# Substitutions in a minibinder against a tRNA(Ile)-lysidine/2-thiocytidine synthase domain

The surface this binder covers is built largely from two neighbouring helical stretches, with a strand and loops alongside. It mixes nonpolar side chains with charged ones, notably lysines. The target is a tRNA(Ile)-lysidine/2-thiocytidine synthase N-terminal domain-containing protein, and the binder has 76 residues and three helices.

Target sequence: MEEKVFETKKEMVEYSIRSTYRKKIWSKFTKAIKDFDLIQDGDKIAVGVSGGKDSLLLSKLFQELKRDKSKNFEVAFISMNPGFGSMDLEQFKINLEELGIPCEIFDANVWEVAFESSPDSPCFLCAKMRRGVLYSKVEELGYNKLALGHHFDDLVETTLINMFYAGTTKTMIPKVKSTSGRLELIRPLIYIKENDIINFTKKNEIMAMACGCPIESGKVDSKRKEIKNLLSTLEKTNPQIKQSIFNSMKNINLDYVLGYVSEAKKGE

Starting binder sequence: DRRRRRDDAELFDRFLDTLEELDDEFEVMGYKDFKEFLKKEIKKFLDENDDDDDDDDRRRRRRLLADFFSKLYKVF

Predicted starting complex, target first:
């Protein structure tokens, strides 16, 4: 018996964050910020807006967080246009306007260079270049933090990808400095499950865009797709498997490993 | 030459395969550091494939990857 009538999708989404998804999304977002000390007074935070479900949710969560007047930080929403074409850009802008996300969009010649260099599989190179360009641009604009929409499932999948295919125990962490030392990457969605993001997106009829790349390569995503399928199979007999993997990265017993590396050890 | 273009594409794909194993290294790099890292990896890749006895093939590989590296300055 829901009597609320929303005139805009923006209002519907904001209400949903404050009510239906308060525990599954909002509380986990704020918990990650607290647990990992992701935001300090005086921060200038850029939110990376790719147009996918994760980045749109992240943007709305930062808008909600900014309503707390006791928090002293600046936030802006920034997107890089890699050169895929103007038609996808117009739909991208429409989707953002519907949600009320004021986004600065800048152009970069990423796709042309990636395609010229690797016409059969440009997506790997394109993704790496897009990441580096975004980092450099937000640093140039004077932000000291870049927020990205990686979530709980991304961490679990990365953990297994590194273990199975790189032979190393490491994962994506919620706060890490870029190589310049002046930009800090933060991942405030790290406690939020992808399924809850999917359900939130569907319930609120959020129009998210898939990758705008004209050519999709299955090779680039094959390791992550394989790991997703494996996890799905294992969940049938161990529903806690993803949480166990997540916890294992916080609970390493150094007395029972064959070796380890660390920056403090290398510096000695 | 169609055979030469195919050979160039295969060489470049092998180079990209070496970069896929370094995905975590790219996670934290801005574009300037990305270019410097690629320069080092190109040199490493060329040195590791230096066992070819044919000077023309060695020169062709170096030119192909140098051309790629120069294109990175078009982006940003």
């Amino acid at each position: 018996m829901e009597e609320k009538v929303f005139e805009t999708k923006k209002e519907m989404v904001e209400y949903s964050i404050r009510s239906t998804y308060r525990k599954k999304i909002w509380s986990k977002f704020t918990k990650a910020i607290k647990d990992f000390d992701l935001i300090q007074d005086g921060d200038k935070i850029a939110v990376g807006v790719s147009g996918g479900k994760d980045s749109l949710l992240l943007s709305k969560l930062f808008q909600e967080l900014k309503r707390d007047k006791s928090k002293n930080f600046e936030v802006a929403f920034i997107s890089m246009n890699p050169g895929f074409g103007s038609m996808d850009l117009e739909q991208f802008k429409i989707n953002l306007e519907e949600l009320g996300i004021p986004c600065e969009i800048f152009d970069a010649n990423v796709w042309e260079v990636a395609f010229e260099s690797s016409p059969d599989s440009p997506c790997f190179l394109c993704a790496k270049m897009r990441r580096g360009v975004l980092y450099s641009k937000v640093e140039e604009l004077g932000y000291n933090k870049l927020a990205l929409g990686h979530h709980f499932d991304d961490l679990v999948e990365t953990t297994l990808i590194n273990m199975f295919y790189a032979g190393t125990t490491k994962t994506m962490i919620p706060k890490v400095k870029s190589t310049s030392g002046r930009l800090e990457l933060i991942r405030p969605l790290i406690y939020i499950k992808e399924n809850d993001i999917i359900n939130f997106t569907k319930k609120n009829e959020i129009m998210a865009m898939a990758c705008g790349c004209p050519i999709e390569s299955g090779k680039v995503d094959s390791k992550r797709k394989e790991i997703k399928n494996l996890l799905s199979t294992l969940e049938k007999t161990n529903p806690q498997i993803k949480q166990s993997i997540f916890n294992s990265m916080k609970n390493i017993n150094l007395d029972y490993v064959l070796g380890y590396v660390s920056e403090a050890k290398k510096g000695e | 030459d169609r055979r030469r273009r195919r050979d160039d594409a295969e060489l470049f794909d092998r180079f990209l395969d070496t970069l896929e194993e370094l995905d975590d290294e790219f996670e934290v790099m801005g574009y300037k550091d990305f270019k410097e890292f690629l320069k080092k990896e190109i040199k490493k890749f060329l040195d590791e494939n230096d066992d070819d006895d044919d000077d023309d093939d060695r020169r062709r590989r170096r030119r192909l990857l140098a051309d790629f590296f120069s294109k990175l300055y078009k982006v940003f």

All structures and binding outcomes here are computed, not measured. Each design is compared with the working design, meaning the best one so far.

## Gly30Tyr and Phe76Ile

The predicted verdict on Gly30Tyr with Phe76Ile is strongly detrimental. Gly30, in the loop after the binder's first helix, only grazes the target, while the terminal Phe76 rests on target Val133, Ser136 and Lys137. The variant has no reliable pose. Crowding by tyrosine or loss of the terminal ring could be responsible, but the two cannot be separated.

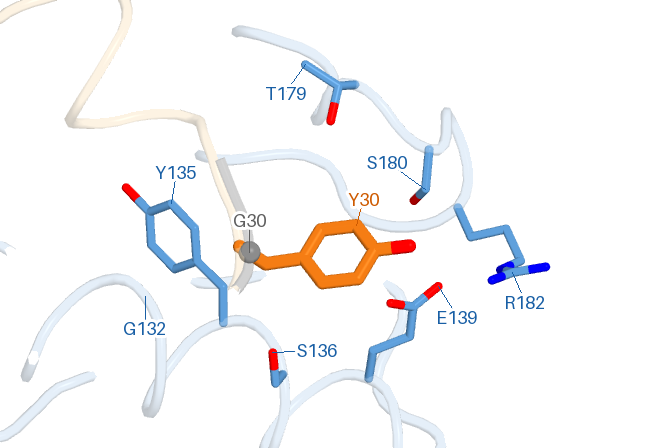
Gly30Tyr near target Tyr135, Ser136 and Thr179, with the old side chain gray, the new one orange and target residues blue. Here and below, any dashes link polar atoms that lie close in one sampled model; some don't hold up in repeat predictions, and the text doesn't count them.

## Phe12Leu

Predicted binding after Phe12Leu is far worse than that of the working design. Phe12, in the first helix, lies against target Ser117 and Ser118, and with leucine the binder cannot be placed with confidence. Leucine is still nonpolar, so the ring's broad, flat face may be what matters.

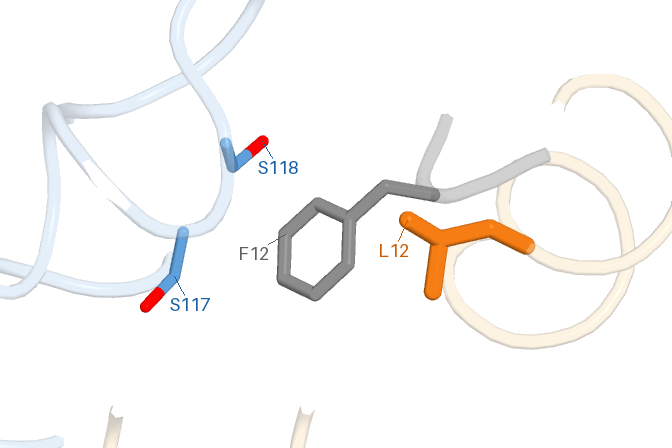
Phe12Leu beside target Ser117 and Ser118.

## Asp24Pro and Leu72Val

Together, Asp24Pro and Leu72Val render the modelled binder much less sticky, with no dependable pose. Asp24, in the first helix, hydrogen-bonds to target Asn162 and forms a salt bridge with Lys170. Leu72, in the third, touches target Met129. Proline removes the charge and tends to disrupt helices, while valine has a shorter reach, so either could be at fault.

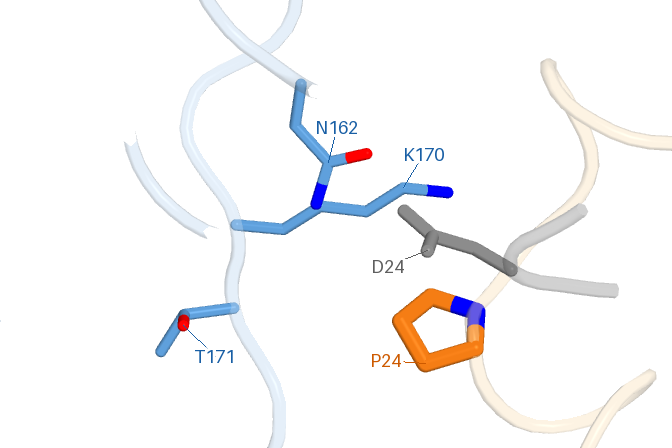
Asp24Pro near target Asn162, Lys170 and Thr171.

## Val75Thr

Binding after Val75Thr is predicted to be sharply reduced. Val75, at the end of the third helix, nestles among target Asn109, Val110, Val113 and Met129. Threonine has nearly the same shape, yet its placement is uncertain. A hydroxyl is probably costly to bury in this mostly nonpolar patch.

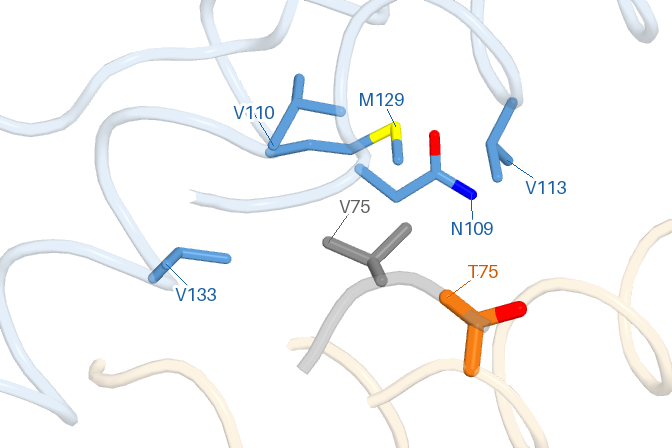
Val75Thr, overlaid on the earlier design's pose, among target Asn109, Val110, Val113 and Met129.

## Val28Met and Met29Gln

As for Val28Met with Met29Gln, the binder is expected to hold far more loosely. Val28 ends the first helix, contacting target Val176 and making a backbone-to-backbone hydrogen bond with Thr179. Met29, in the following loop, only brushes the target. No trustworthy pose emerges. A longer side chain at 28 might disturb that close backbone approach, though neither substitution is tested alone.

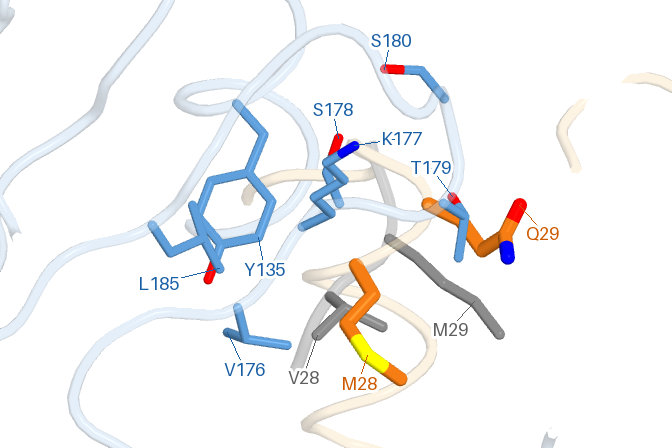
Val28Met and Met29Gln, overlaid on the earlier design's pose, near target Tyr135, Val176 and Thr179.

## Lys74Arg

With Lys74Arg, the binder appears in the prediction to bind more tightly. Lys74, in the third helix, scarcely reaches target Asn109. Arginine forms salt bridges with target Glu112 and Glu116 and lies against Val113. The charge is unchanged, so the gain likely comes from the reach and breadth of the guanidinium group. This becomes the working design.

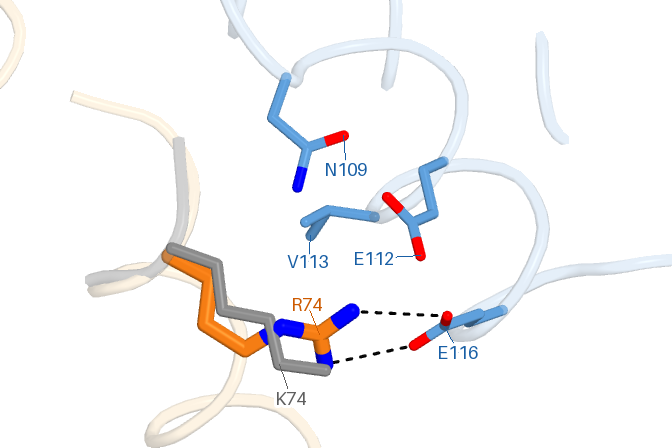
Lys74Arg beside target Glu112, Val113 and Glu116.

## Phe34Leu

The computed verdict on Phe34Leu is heavily unfavorable. Phe34, in the second helix, sits against target Lys128 and Met129, and leucine keeps only Met129. Elsewhere, binder Phe26 gains contact with target Phe124, while Arg74 loses Val113. The smaller side chain may let the binder settle differently. Phe34 stays.

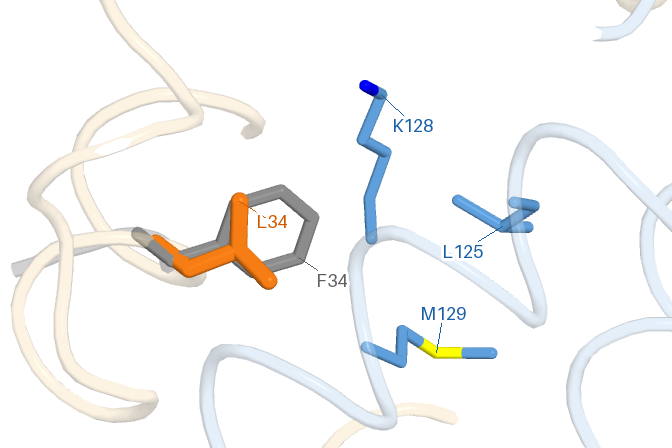
Phe34Leu near target Leu125, Lys128 and Met129.

## Gly30Asn and Phe76Met

Modelled binding after Gly30Asn and Phe76Met is better than that of the working design. Where glycine hardly made contact, Asn30 meets target Tyr135, Ser136 and Glu139, hydrogen-bonding to the glutamate. Met76 keeps target Val133 and exchanges Lys137 for Ser136, and binder Phe26 picks up Phe124. The new hydrogen bond is an attractive explanation, but the credit belongs to the pair. Both substitutions are carried forward.

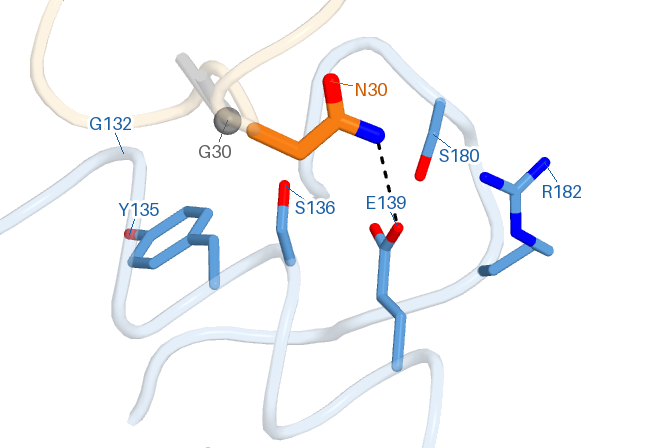
Gly30Asn beside target Tyr135, Ser136 and Glu139.

## Phe34Leu with Asn30 and Met76 in place

On this background, Phe34Leu leaves the modelled binder about as sticky as before. Leucine now reaches both target Lys128 and Met129, just as phenylalanine does. Set beside the earlier result, this suggests that covering both residues matters, and that leucine's ability to do so depends on the rest of the binder. The working design keeps Phe34.

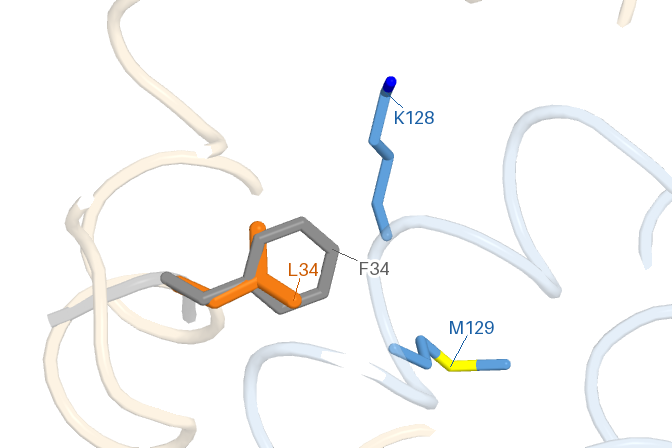
Phe34Leu against target Lys128 and Met129.

## Asp13Thr

Predicted binding after Asp13Thr is essentially unchanged. Asp13, in the first helix, only skims target Ser118 and Ser121, and threonine makes no consistent contact. Binder Val28 gains packing against target Thr179 and Arg74 a backbone hydrogen bond with Asn109, without evident benefit. The position seems peripheral, and the substitution is not kept.

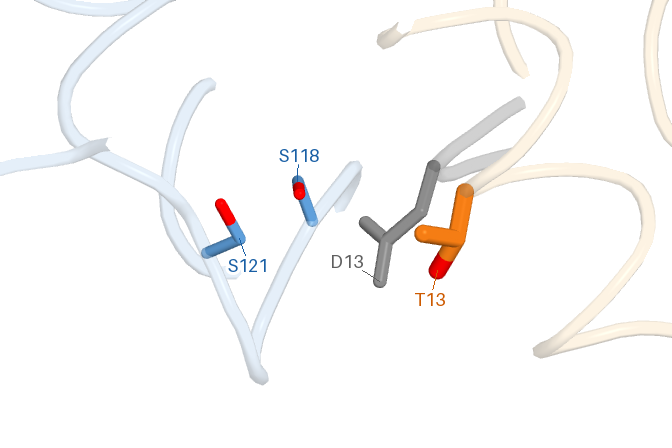
Asp13Thr near target Ser118 and Ser121.

## Asp23Gly

Turning to Asp23Gly, the binder is expected to hold about as well as the working design. Asp23, in the first helix, forms a salt bridge with target Lys128, which glycine all but loses touch with. That bridge apparently adds little, perhaps because pairing the charges barely repays stripping water from them. Asp23 remains.

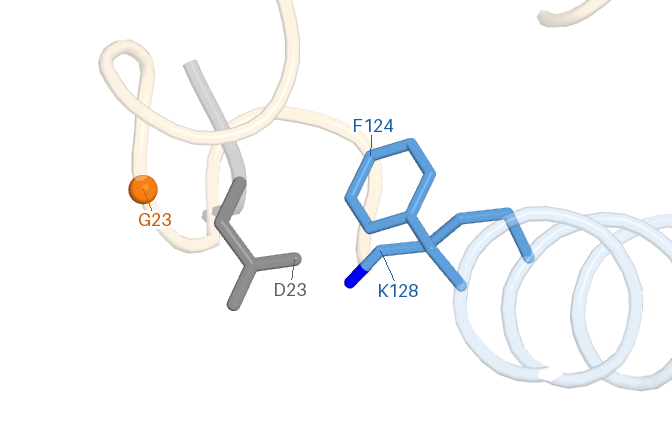
Asp23Gly near target Phe124 and Lys128.

## Asn30Ile

With Asn30Ile, the binder is predicted to bind much less tightly, and its pose becomes uncertain. Isoleucine cannot reproduce asparagine's hydrogen bond to target Glu139, and its branched side chain may suit the loop's backbone poorly. This shows that the residue at 30 matters, though not how much of the earlier paired gain came from asparagine.

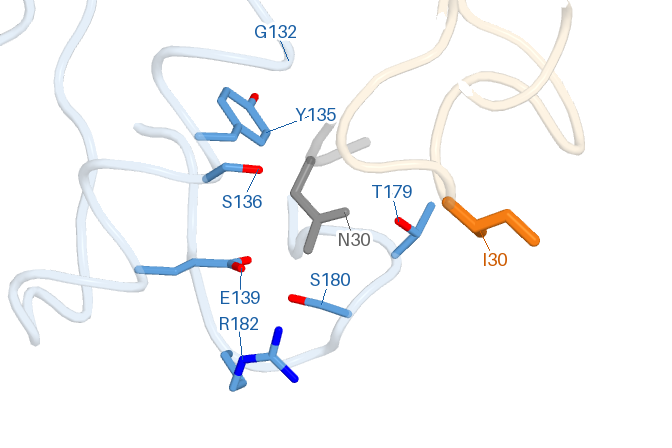
Asn30Ile, overlaid on the earlier design's pose, near target Tyr135, Ser136 and Glu139.

## Arg74His

The predicted verdict on Arg74His is detrimental. Arginine's salt bridges to target Glu112 and Glu116 disappear, along with its Val113 contact, and histidine merely grazes Asn109, as lysine did. Shorter and mostly uncharged, it seems unable to engage the acidic pair. Arg74 stays.

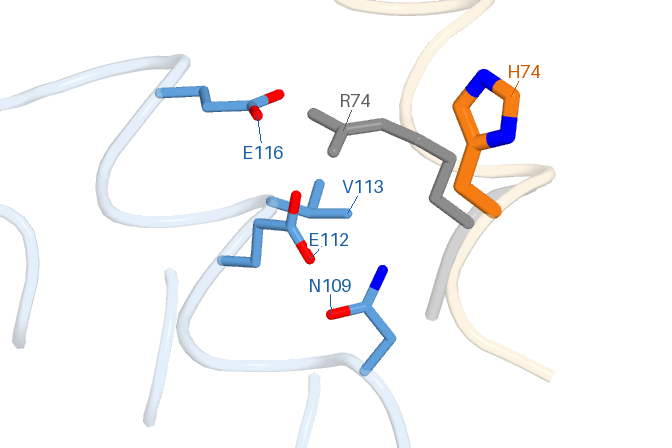
Arg74His near target Asn109, Glu112, Val113 and Glu116.

## Asp24Leu

Computed binding after Asp24Leu falls far below that of the working design. Leucine gives up the salt bridge to target Lys170 and instead nestles against Thr158, Lys170, Thr171 and Met172. Binder Glu25 takes up a bridge to Lys170, Glu21 and Val75 gain contacts, and Met76 loses target Ser136. The added packing does not compensate, which suggests that this spot prefers a carboxylate. Asp24 is retained.

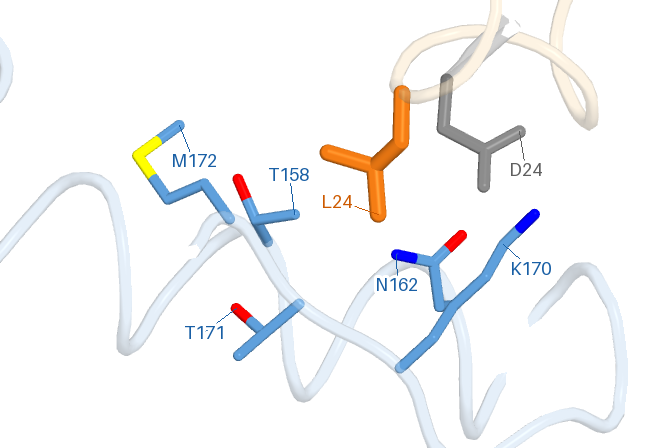
Asp24Leu among target Thr158, Asn162, Lys170 and Met172.

## Phe34Met

Phe34Met makes the modelled binder far less sticky, leaving no convincing pose. Flexible methionine may be a poor stand-in for the ring against target Lys128 and Met129. Since leucine is tolerated on one background, the issue is more likely precise fit than aromaticity itself.

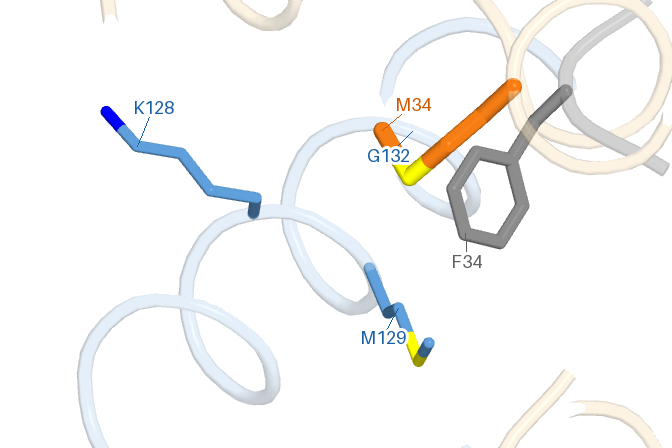
Phe34Met near target Lys128, Met129 and Gly132.

## Asp23Asn

Binding after Asp23Asn is predicted to improve. The salt bridge to target Lys128 becomes a hydrogen bond. Binder Glu25 gains a bridge to target Lys170, Val28 reaches Leu185 and Met29 reaches Thr179, while Phe26 loses Phe124. Glycine brought no gain here, so shedding the charge is probably not enough. A neutral amide may keep the polar contact at a lower cost in lost water, and the neighbouring adjustments may help too. The substitution is kept.

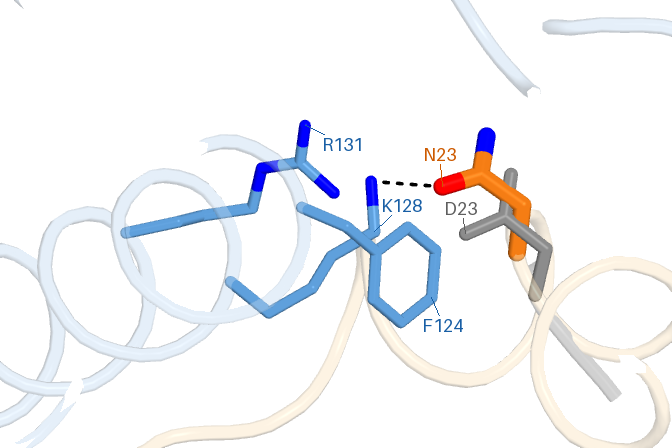
Asp23Asn beside target Phe124, Lys128 and Arg131.

## What the target wants from a binder

The best design overall carries Asp23Asn, Gly30Asn, Lys74Arg and Phe76Met. Its interface is confidently modelled, and its predicted binding is far better than that of the starting design.

Final binder sequence: DRRRRRDDAELFDRFLDTLEELNDEFEVMNYKDFKEFLKKEIKKFLDENDDDDDDDDRRRRRRLLADFFSKLYRVM

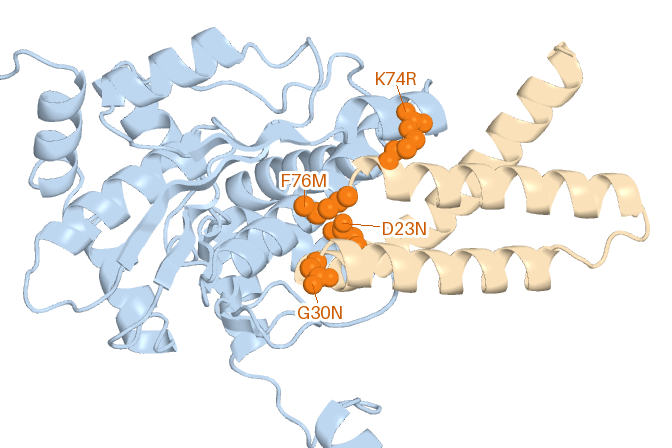
The final complex, with the target pale blue, the binder pale orange and side chains that differ from the start shown as orange spheres.

The predictions favor closely fitting nonpolar side chains along the target's helices: binder Phe12 against Ser117, Ser118 and Leu125, Phe34 against Lys128 and Met129, and Val75 against Val110 and Val113. Met76 contacts target Val133 and Ser136, though its own contribution is not isolated. Binder Glu27, Tyr31 and Phe68 also hold their contacts from start to finish, but are never varied.

Around this core, the predictions favor specific polar partners: arginine at binder position 74 for target Glu112 and Glu116, aspartate at 24 for Lys170 and Asn162, asparagine at 30 for Glu139, and asparagine at 23 for Lys128. They disfavor leucine at 12 or 24, isoleucine at 30, methionine at 34, histidine at 74 and threonine at 75, and leucine at 34 is at best neutral.